Student: The target is Macrococcus PhnG, a phosphonate C-P lyase system protein: MNRRRWTELLIRYGNKEAIDFYHTFKDEVDLEVVSEPTDGVVMLKVRESAQQSLFYMGEVTVSETKMRVNGKLGLGIVHGNRELSEALAFIDGCYQAGVQMEALNDICVQLMHVEEVYIAQKTAEIMKTKVDFETMDV

The starting minibinder is: GPSLELEITVRVPDDPGSPELDIVMAEEALEAVPGFSLRDFEMTSLSVEVEDGIRTVTAIFKSKN

Computed backbone of the complex, before any changes:
Amino acid sequence: MNRRRWTELLIRYGNKEAIDFYHTFKDEVDLEVVSEPTDGVVMLKVRESAQQSLFYMGEVTVSETKMRVNGKLGLGIVHGNRELSEALAFIDGCYQAGVQMEALNDICVQLMHVEEVYIAQKTAEIMKTKVDFETMDV
Amino acid sequence: GPSLELEITVRVPDDPGSPELDIVMAEEALEAVPGFSLRDFEMTSLSVEVEDGIRTVTAIFKSKN
Repeated sequence: MNRRRWTELLIRYGNKEAIDFYHTFKDEVDLEVVSEPTDGVVMLKVRESAQQSLFYMGEVTVSETKMRVNGKLGLGIVHGNRELSEALAFIDGCYQAGVQMEALNDICVQLMHVEEVYIAQKTAEIMKTKVDFETMDV
Repeated sequence: GPSLELEITVRVPDDPGSPELDIVMAEEALEAVPGFSLRDFEMTSLSVEVEDGIRTVTAIFKSKN
């Protein structure tokens, strides 16, 4: 399981599982809190390439945490959730250090099942509201 | 289909870290925005400015066709 995949699963489907992981394992590693959860801002601008017109502009408040696990630096950035930011930074530090990987994998396998159910439900909803469609991009 | 260009700007307190974290920070920031997924985009530029104790990371992402 790569970093982008388990991050996506935990943010979307496993907030509680991530927080529980942190509290379960934080005392079993050499942990340094490099940066406690702090507020940050993400600004997004979206432009359509064909017309170069501004399509969307928005701001998202994020929580950012940095932790070092057994000397390896982990980063957690999420929208509006300090506890999740801490947990993700810890999990990322564990991932970089190669510790607690079986526990992380077990959670991710469970969350992949949750995702499968969610996708099936959303697909059914889209098919009910579908009108016309154009050529799909690759 | 039309392609999109995302400009992600992250503003956080400046603290000790490595330059490699700026890339991760921009990628995580994109994932933090509801409705967008890093898997659909490719980073094409990254810049970093530090002013008044604030680290500003700006990345450009383009949609994959």

Tutor: Every structure and binding change here is computed by a predictive model, not measured.

Student: Binder loop residue P16 has no stable contact. Is P16->E a gain or a loss?

Tutor: A predicted gain, so this mutant becomes the template for further swaps. E16 probably anchors the loop, forming a salt bridge with target R68, packing against L73 and hydrogen-bonding through its backbone to K66.

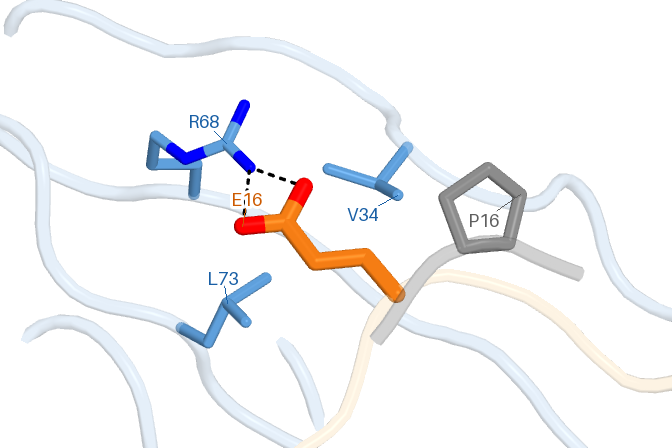
Binder P16->E (old side chain gray, new orange) beside target V34, R68 and L73 (blue). The close-ups each come from a single predicted structure, whose polar contacts are dashed; only those that persist from model to model count as bonds in the text.

Student: Helix residue A32 touches target V78, and loop residue V33 touches target V60. How would A32->Q with V33->F change binding?

Tutor: It should strengthen it, and both swaps are kept. Q32 hydrogen-bonds to the target backbone at I77 and H79, while F33 covers target V42, L44, G58 and V60. Either could explain the gain.

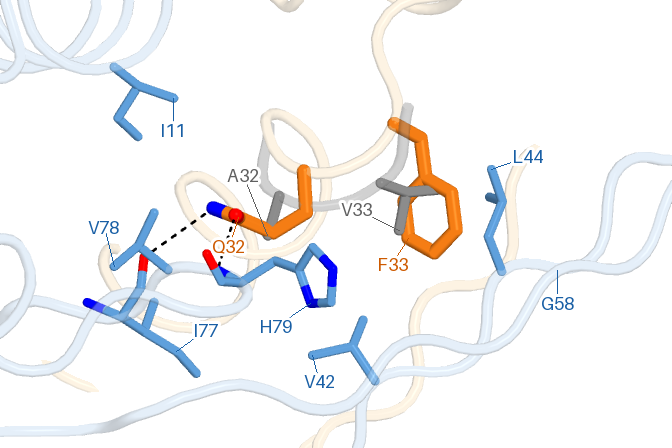
A32->Q and V33->F with target V42, L44, I77 and H79.

Student: Strand residue L4 contacts target V46 and F55; helix residue E27 pairs with target R4. Would L4->Y with E27->R help or hurt?

Tutor: Hurt, the model predicts. Y4 adds target E48, but R27 loses the salt bridge, plausibly because arginines repel.

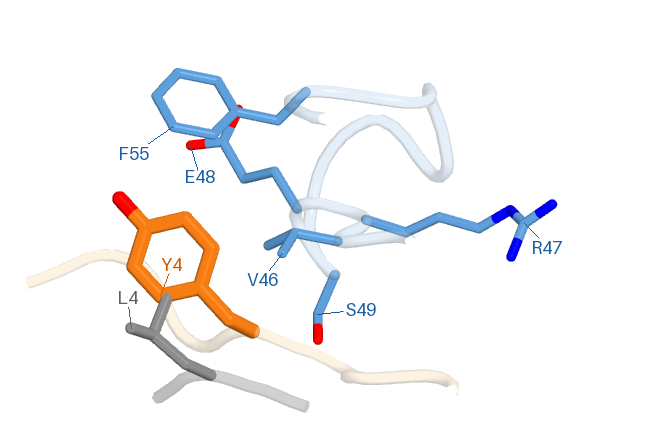
L4->Y with target V46, E48 and F55.

Student: E16 pairs with target R68, and helix residue L21 lies against target L73 through L75. True or false: E16->W with L21->I weakens binding.

Tutor: True, predicted binding falls sharply. The binder shifts, putting W16 near target T7 and I77, and I21 against target E8. Losing the loop's anchor may contribute.

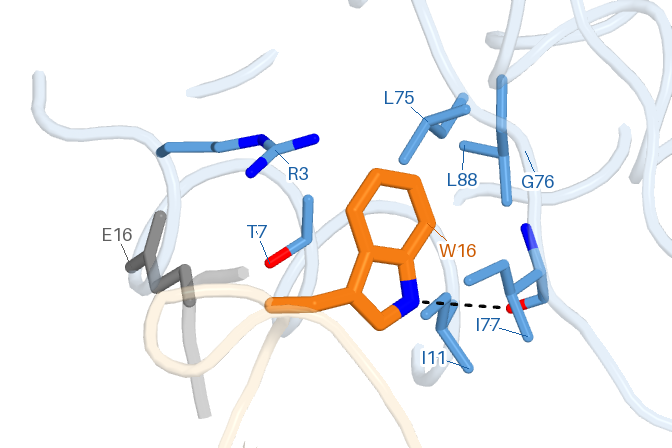
E16->W with target T7, I11 and I77, the old binder overlaid on the new pose.

Student: R11 pairs backbones with target V41, L21 touches target L73, and F33 and F36 share target L44. Is combining R11->A, L21->Y, F33->L and F36->M a gain or a loss?

Tutor: A large predicted loss. A11 and Y21 preserve their contacts, but L33 loses target V42 and G58, and M36 only grazes target L44. That hydrophobic patch may prefer broad aromatic rings.

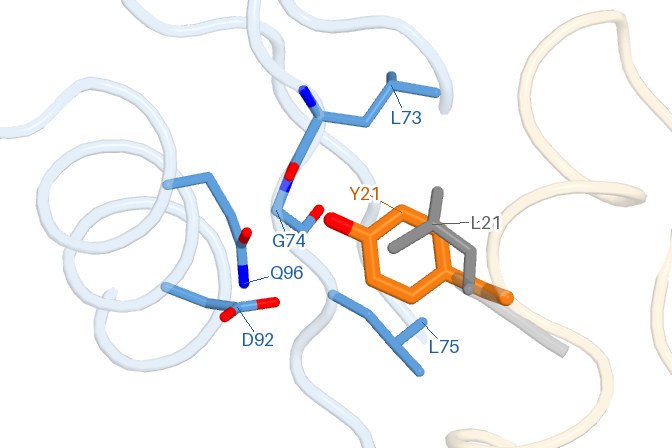
L21->Y with target L73, G74 and L75.

Student: L4, L21 and E27 meet target V46, L73 and R4 respectively; loop residue R39 pairs with target E8 and E115. What would L4->W, L21->V, E27->L and R39->N do?

Tutor: They should weaken binding. W4 trades target V46 for R47 and E48, V21 hardly reaches the target, and positions 27 and 39 lose their salt bridges. Any of these could contribute.

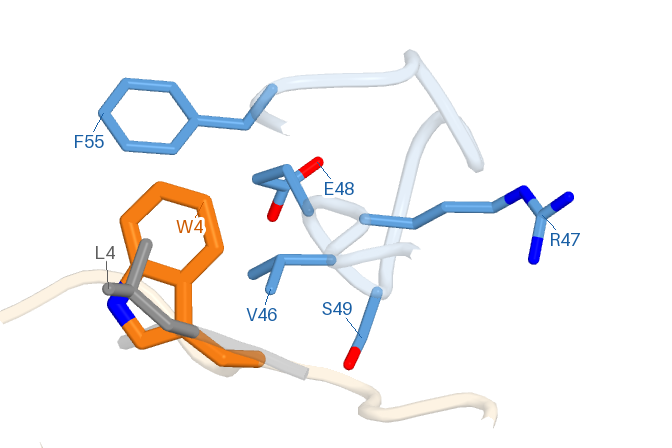
L4->W with target R47, E48 and F55.

Student: Strand residue E7 pairs with target R47, E27 with target R4, and helix residue E28 bonds to target I77's backbone. Would E7->G, E27->D and E28->D help or hurt?

Tutor: Hurt badly, by prediction. The binder shifts, with D27 meeting target R12 and D28 meeting target H79. G7 keeps its backbone pairing, but glycine's flexibility may loosen the strand.

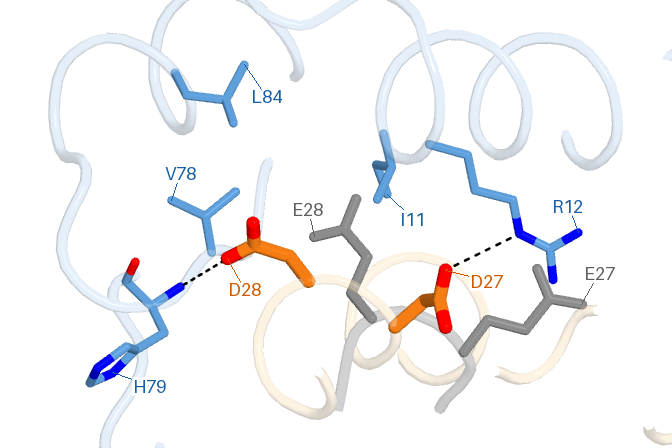
E27->D and E28->D with target R12, V78 and H79, the old binder overlaid on the new pose.

Student: E7, E16, E28 and F33 contact target R47, R68, I77 and V42 respectively. True or false: E7->Q, E16->P, E28->R and F33->V weaken binding.

Tutor: True, in the model. R28 gains a salt bridge with target D92 but sits near positive target R3. The other swaps shed contacts, probably outweighing that bridge.

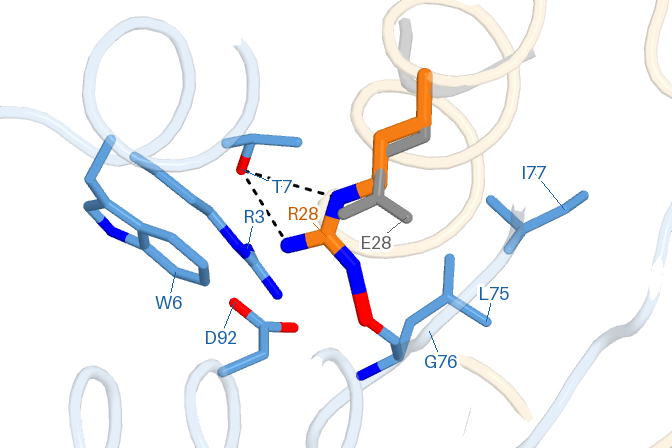
E28->R with target R3, T7 and D92.

Student: E7, L21 and E27 meet target R47, L73 and R4, while helix residue L30 brushes target L44. Are E7->R, L21->M, E27->H and L30->R a gain or a loss?

Tutor: A large computed loss. The binder docks differently, with R30 at target D92, H27 at target I77, and R7 and M21 disengaged. Reversing the charge facing target R47 may disfavor the earlier pose.

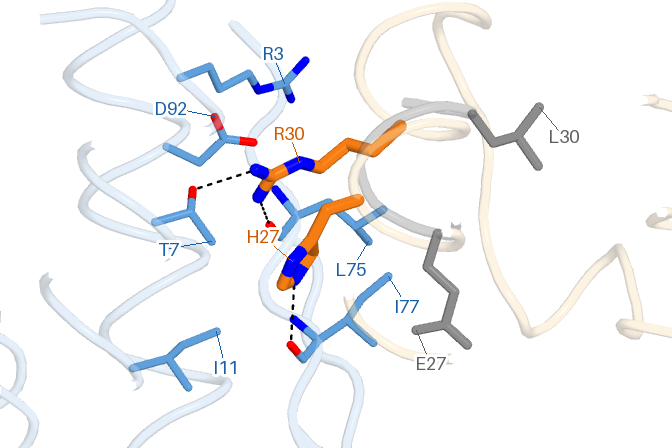
L30->R and E27->H with target I77 and D92, the old binder overlaid on the new pose.

Student: Helix residue M25 rests on target L75. How would M25->G change binding?

Tutor: It is expected to weaken it. The pose shifts, and G25 only skims target I11 and I77. Glycine removes hydrophobic packing and may destabilize the helix.

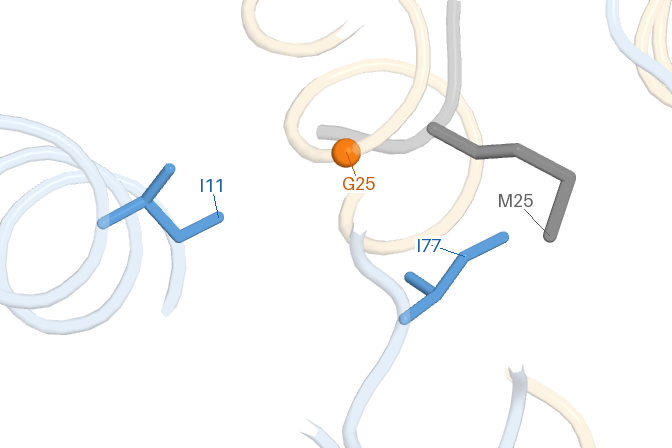
M25->G with target I11 and I77, the old binder overlaid on the new pose.

Student: Q32 bonds to the target backbone at I77 and H79. Would Q32->N help or hurt?

Tutor: Hurt, as modelled. The binder moves, and N32 merely brushes target H79. The same amide on a side chain one carbon shorter apparently cannot make those bonds.

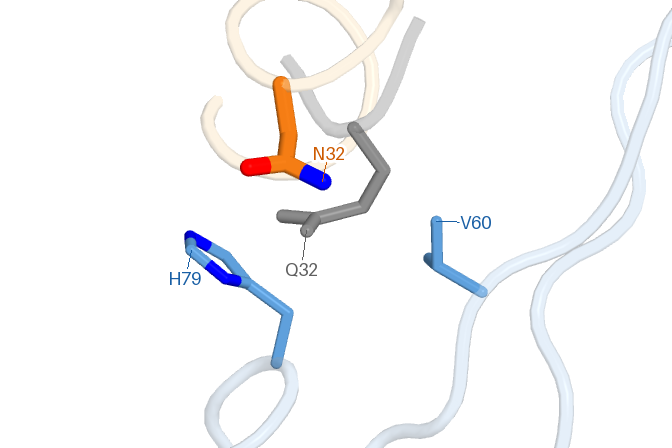
Q32->N with target V60 and H79, the old binder overlaid on the new pose.

Student: E16 pairs with target R68, F33 covers the patch around target L44, and R39 pairs with target E8. True or false: E16->P, F33->V and R39->D weaken binding.

Tutor: True, by prediction. P16 and D39 make no lasting contact, and V33 retains only target L44. Undoing two earlier swaps probably costs anchoring and packing.

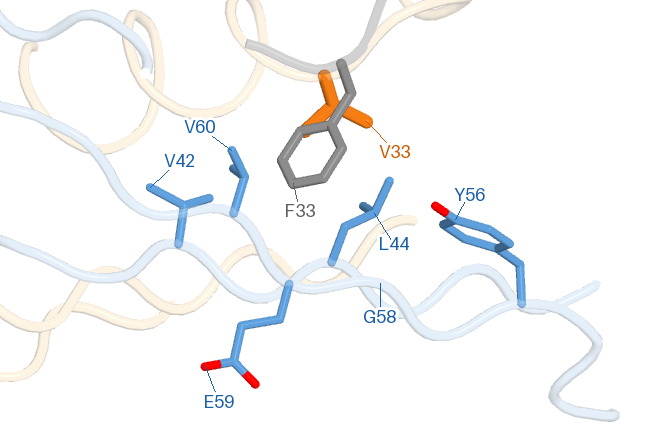
F33->V with target V42, L44 and V60.

Student: Strand residue V10 touches target V42, loop residues D15 and E16 pair with target K66 and R68, and Q32 bonds to target I77. Gain or loss for V10->F, D15->S, E16->Q and Q32->T?

Tutor: A large predicted loss. F10 still touches target V42, but the loop's salt bridges and position 32's hydrogen bonds vanish, likely explaining the drop.

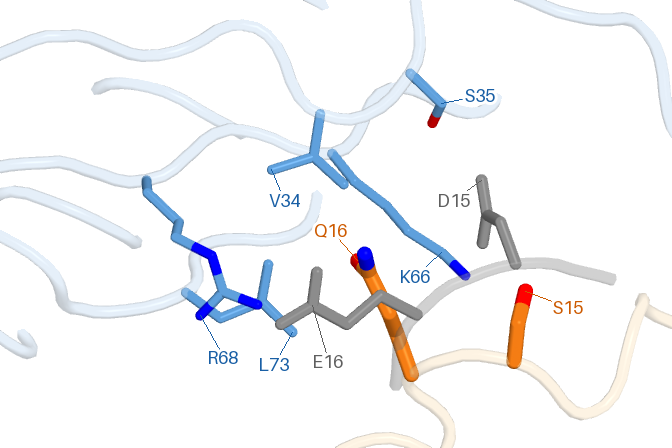
D15->S and E16->Q with target K66, R68 and L73.

Student: Q32 bonds to target I77 and H79, R39 pairs with target E8, and second-strand residue F41 has no regular partner. How would Q32->M, R39->S and F41->Y change binding?

Tutor: They should strengthen it, making this mutant the template. M32 nestles against target V62, I77 and V78, perhaps replacing hydrogen bonds with hydrophobic packing. S39 and Y41 make no persistent contact, so R39's bridges seem dispensable.

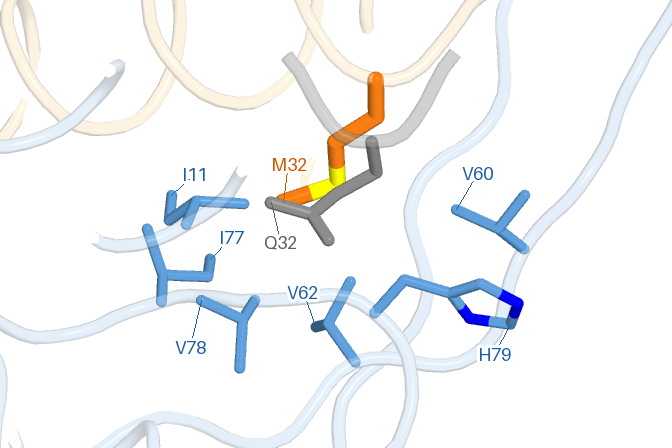
Q32->M with target V62, I77 and V78.

Student: Strand residues E7 and I8 touch target K45 and L44; helix residues L21 and V24 touch target L73 and L75. Would E7->D, I8->R, L21->K and V24->L help or hurt?

Tutor: Hurt greatly, the model says. In a shifted pose, K21 reaches target D92 and L24 meets target R4 and T7, but D7 and R8 disengage. Arginine probably suits the hydrophobic surface at target L44 poorly.

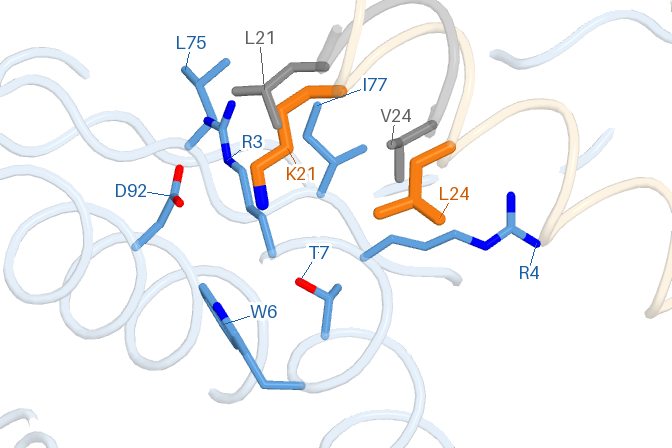
L21->K and V24->L with target R4, T7 and D92, the old binder overlaid on the new pose.

Student: D15 and E16 pair with target K66 and R68. True or false: D15->Y with E16->Y weakens binding.

Tutor: True, as computed. Y15 lies against target S35 and T38, and Y16 against target V34, but this packing apparently cannot replace the salt bridges.

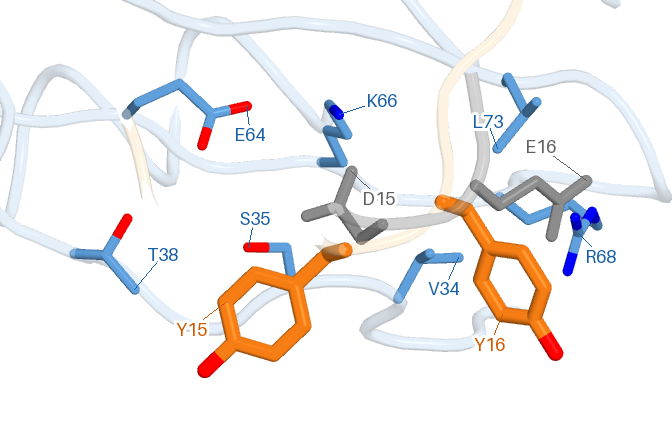
D15->Y and E16->Y with target V34, S35, K66 and R68.

Student: In the helix, V24 touches target R3 and L75, E27 pairs with target R4, E31 lacks a stable partner, and M32 touches target V78. Are V24->A, E27->D, E31->L and M32->Q a gain or a loss?

Tutor: A predicted gain, giving a new template. L31 settles against target T7, E8 and I11, and its backbone bonds to target R12. A24 and D27 retain target R3 and R4, and Q32 regains its hydrogen bonds. The added packing may help, though no swap is isolated.

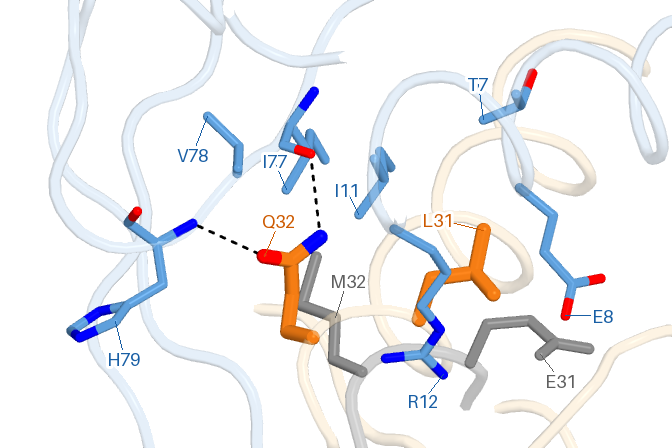
E31->L and M32->Q with target T7, I11, I77 and H79.

Student: Loop residue G17 grazes target K66, M25 touches target L75 and I77, D27 pairs with target R4, and E28 bonds to target I77. How would G17->S, M25->I, D27->E and E28->Q change binding?

Tutor: Predicted binding hardly changes, so the template stays. Q28 adds a bond to target L75's backbone, and the others keep their partners, suggesting that similar side chains are tolerated here.

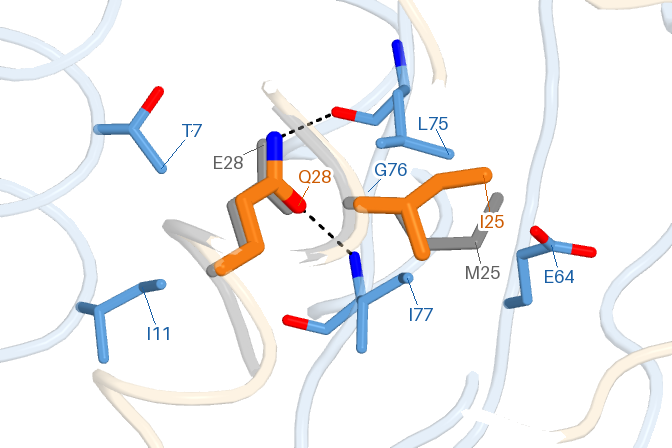
M25->I and E28->Q with target T7, L75 and I77.

Student: Which design comes out best?

Tutor: The current template, predicted to bind far better than the start. It carries P16->E, V24->A, E27->D, E31->L, A32->Q, V33->F, R39->S and F41->Y: GPSLELEITVRVPDDEGSPELDIAMADEALLQFPGFSLSDYEMTSLSVEVEDGIRTVTAIFKSKN

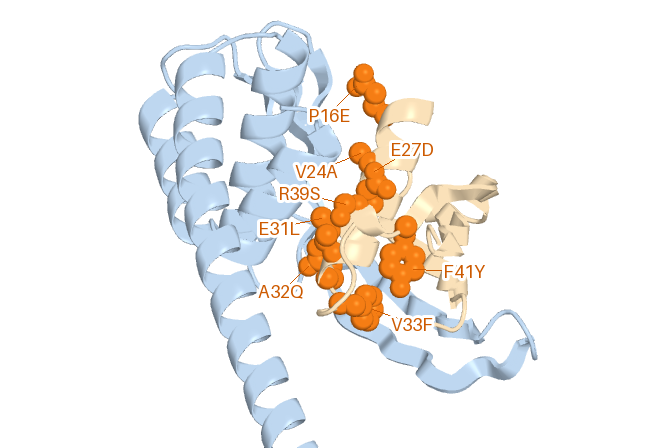
The final complex, target pale blue and binder pale orange, with changed side chains as orange spheres.

Student: What does this target want from a binder?

Tutor: The predictions favor binder residues 3 to 11 pairing backbones with target S49 to V41. Hydrophobic side chains at 4, 6, 8 and 10 cover target V46, L44 and V42, while E7 faces target R47. In the following loop, acids at 15 and 16 meet target K66 and R68.

Along the binder helix, they favor hydrophobic residues at 21, 25 and 31, an acid at 27 for target R4, glutamate or glutamine at 28, and the reach of glutamine or methionine at 32. Phenylalanines at 33 and 36 cover the patch around target L44.

They disfavor glycine at 25 and asparagine at 32. Less certainly, since those swaps come in groups, they also disfavor removing the loop's acids, shrinking the phenylalanines, and placing arginine at 7, 8 or 27.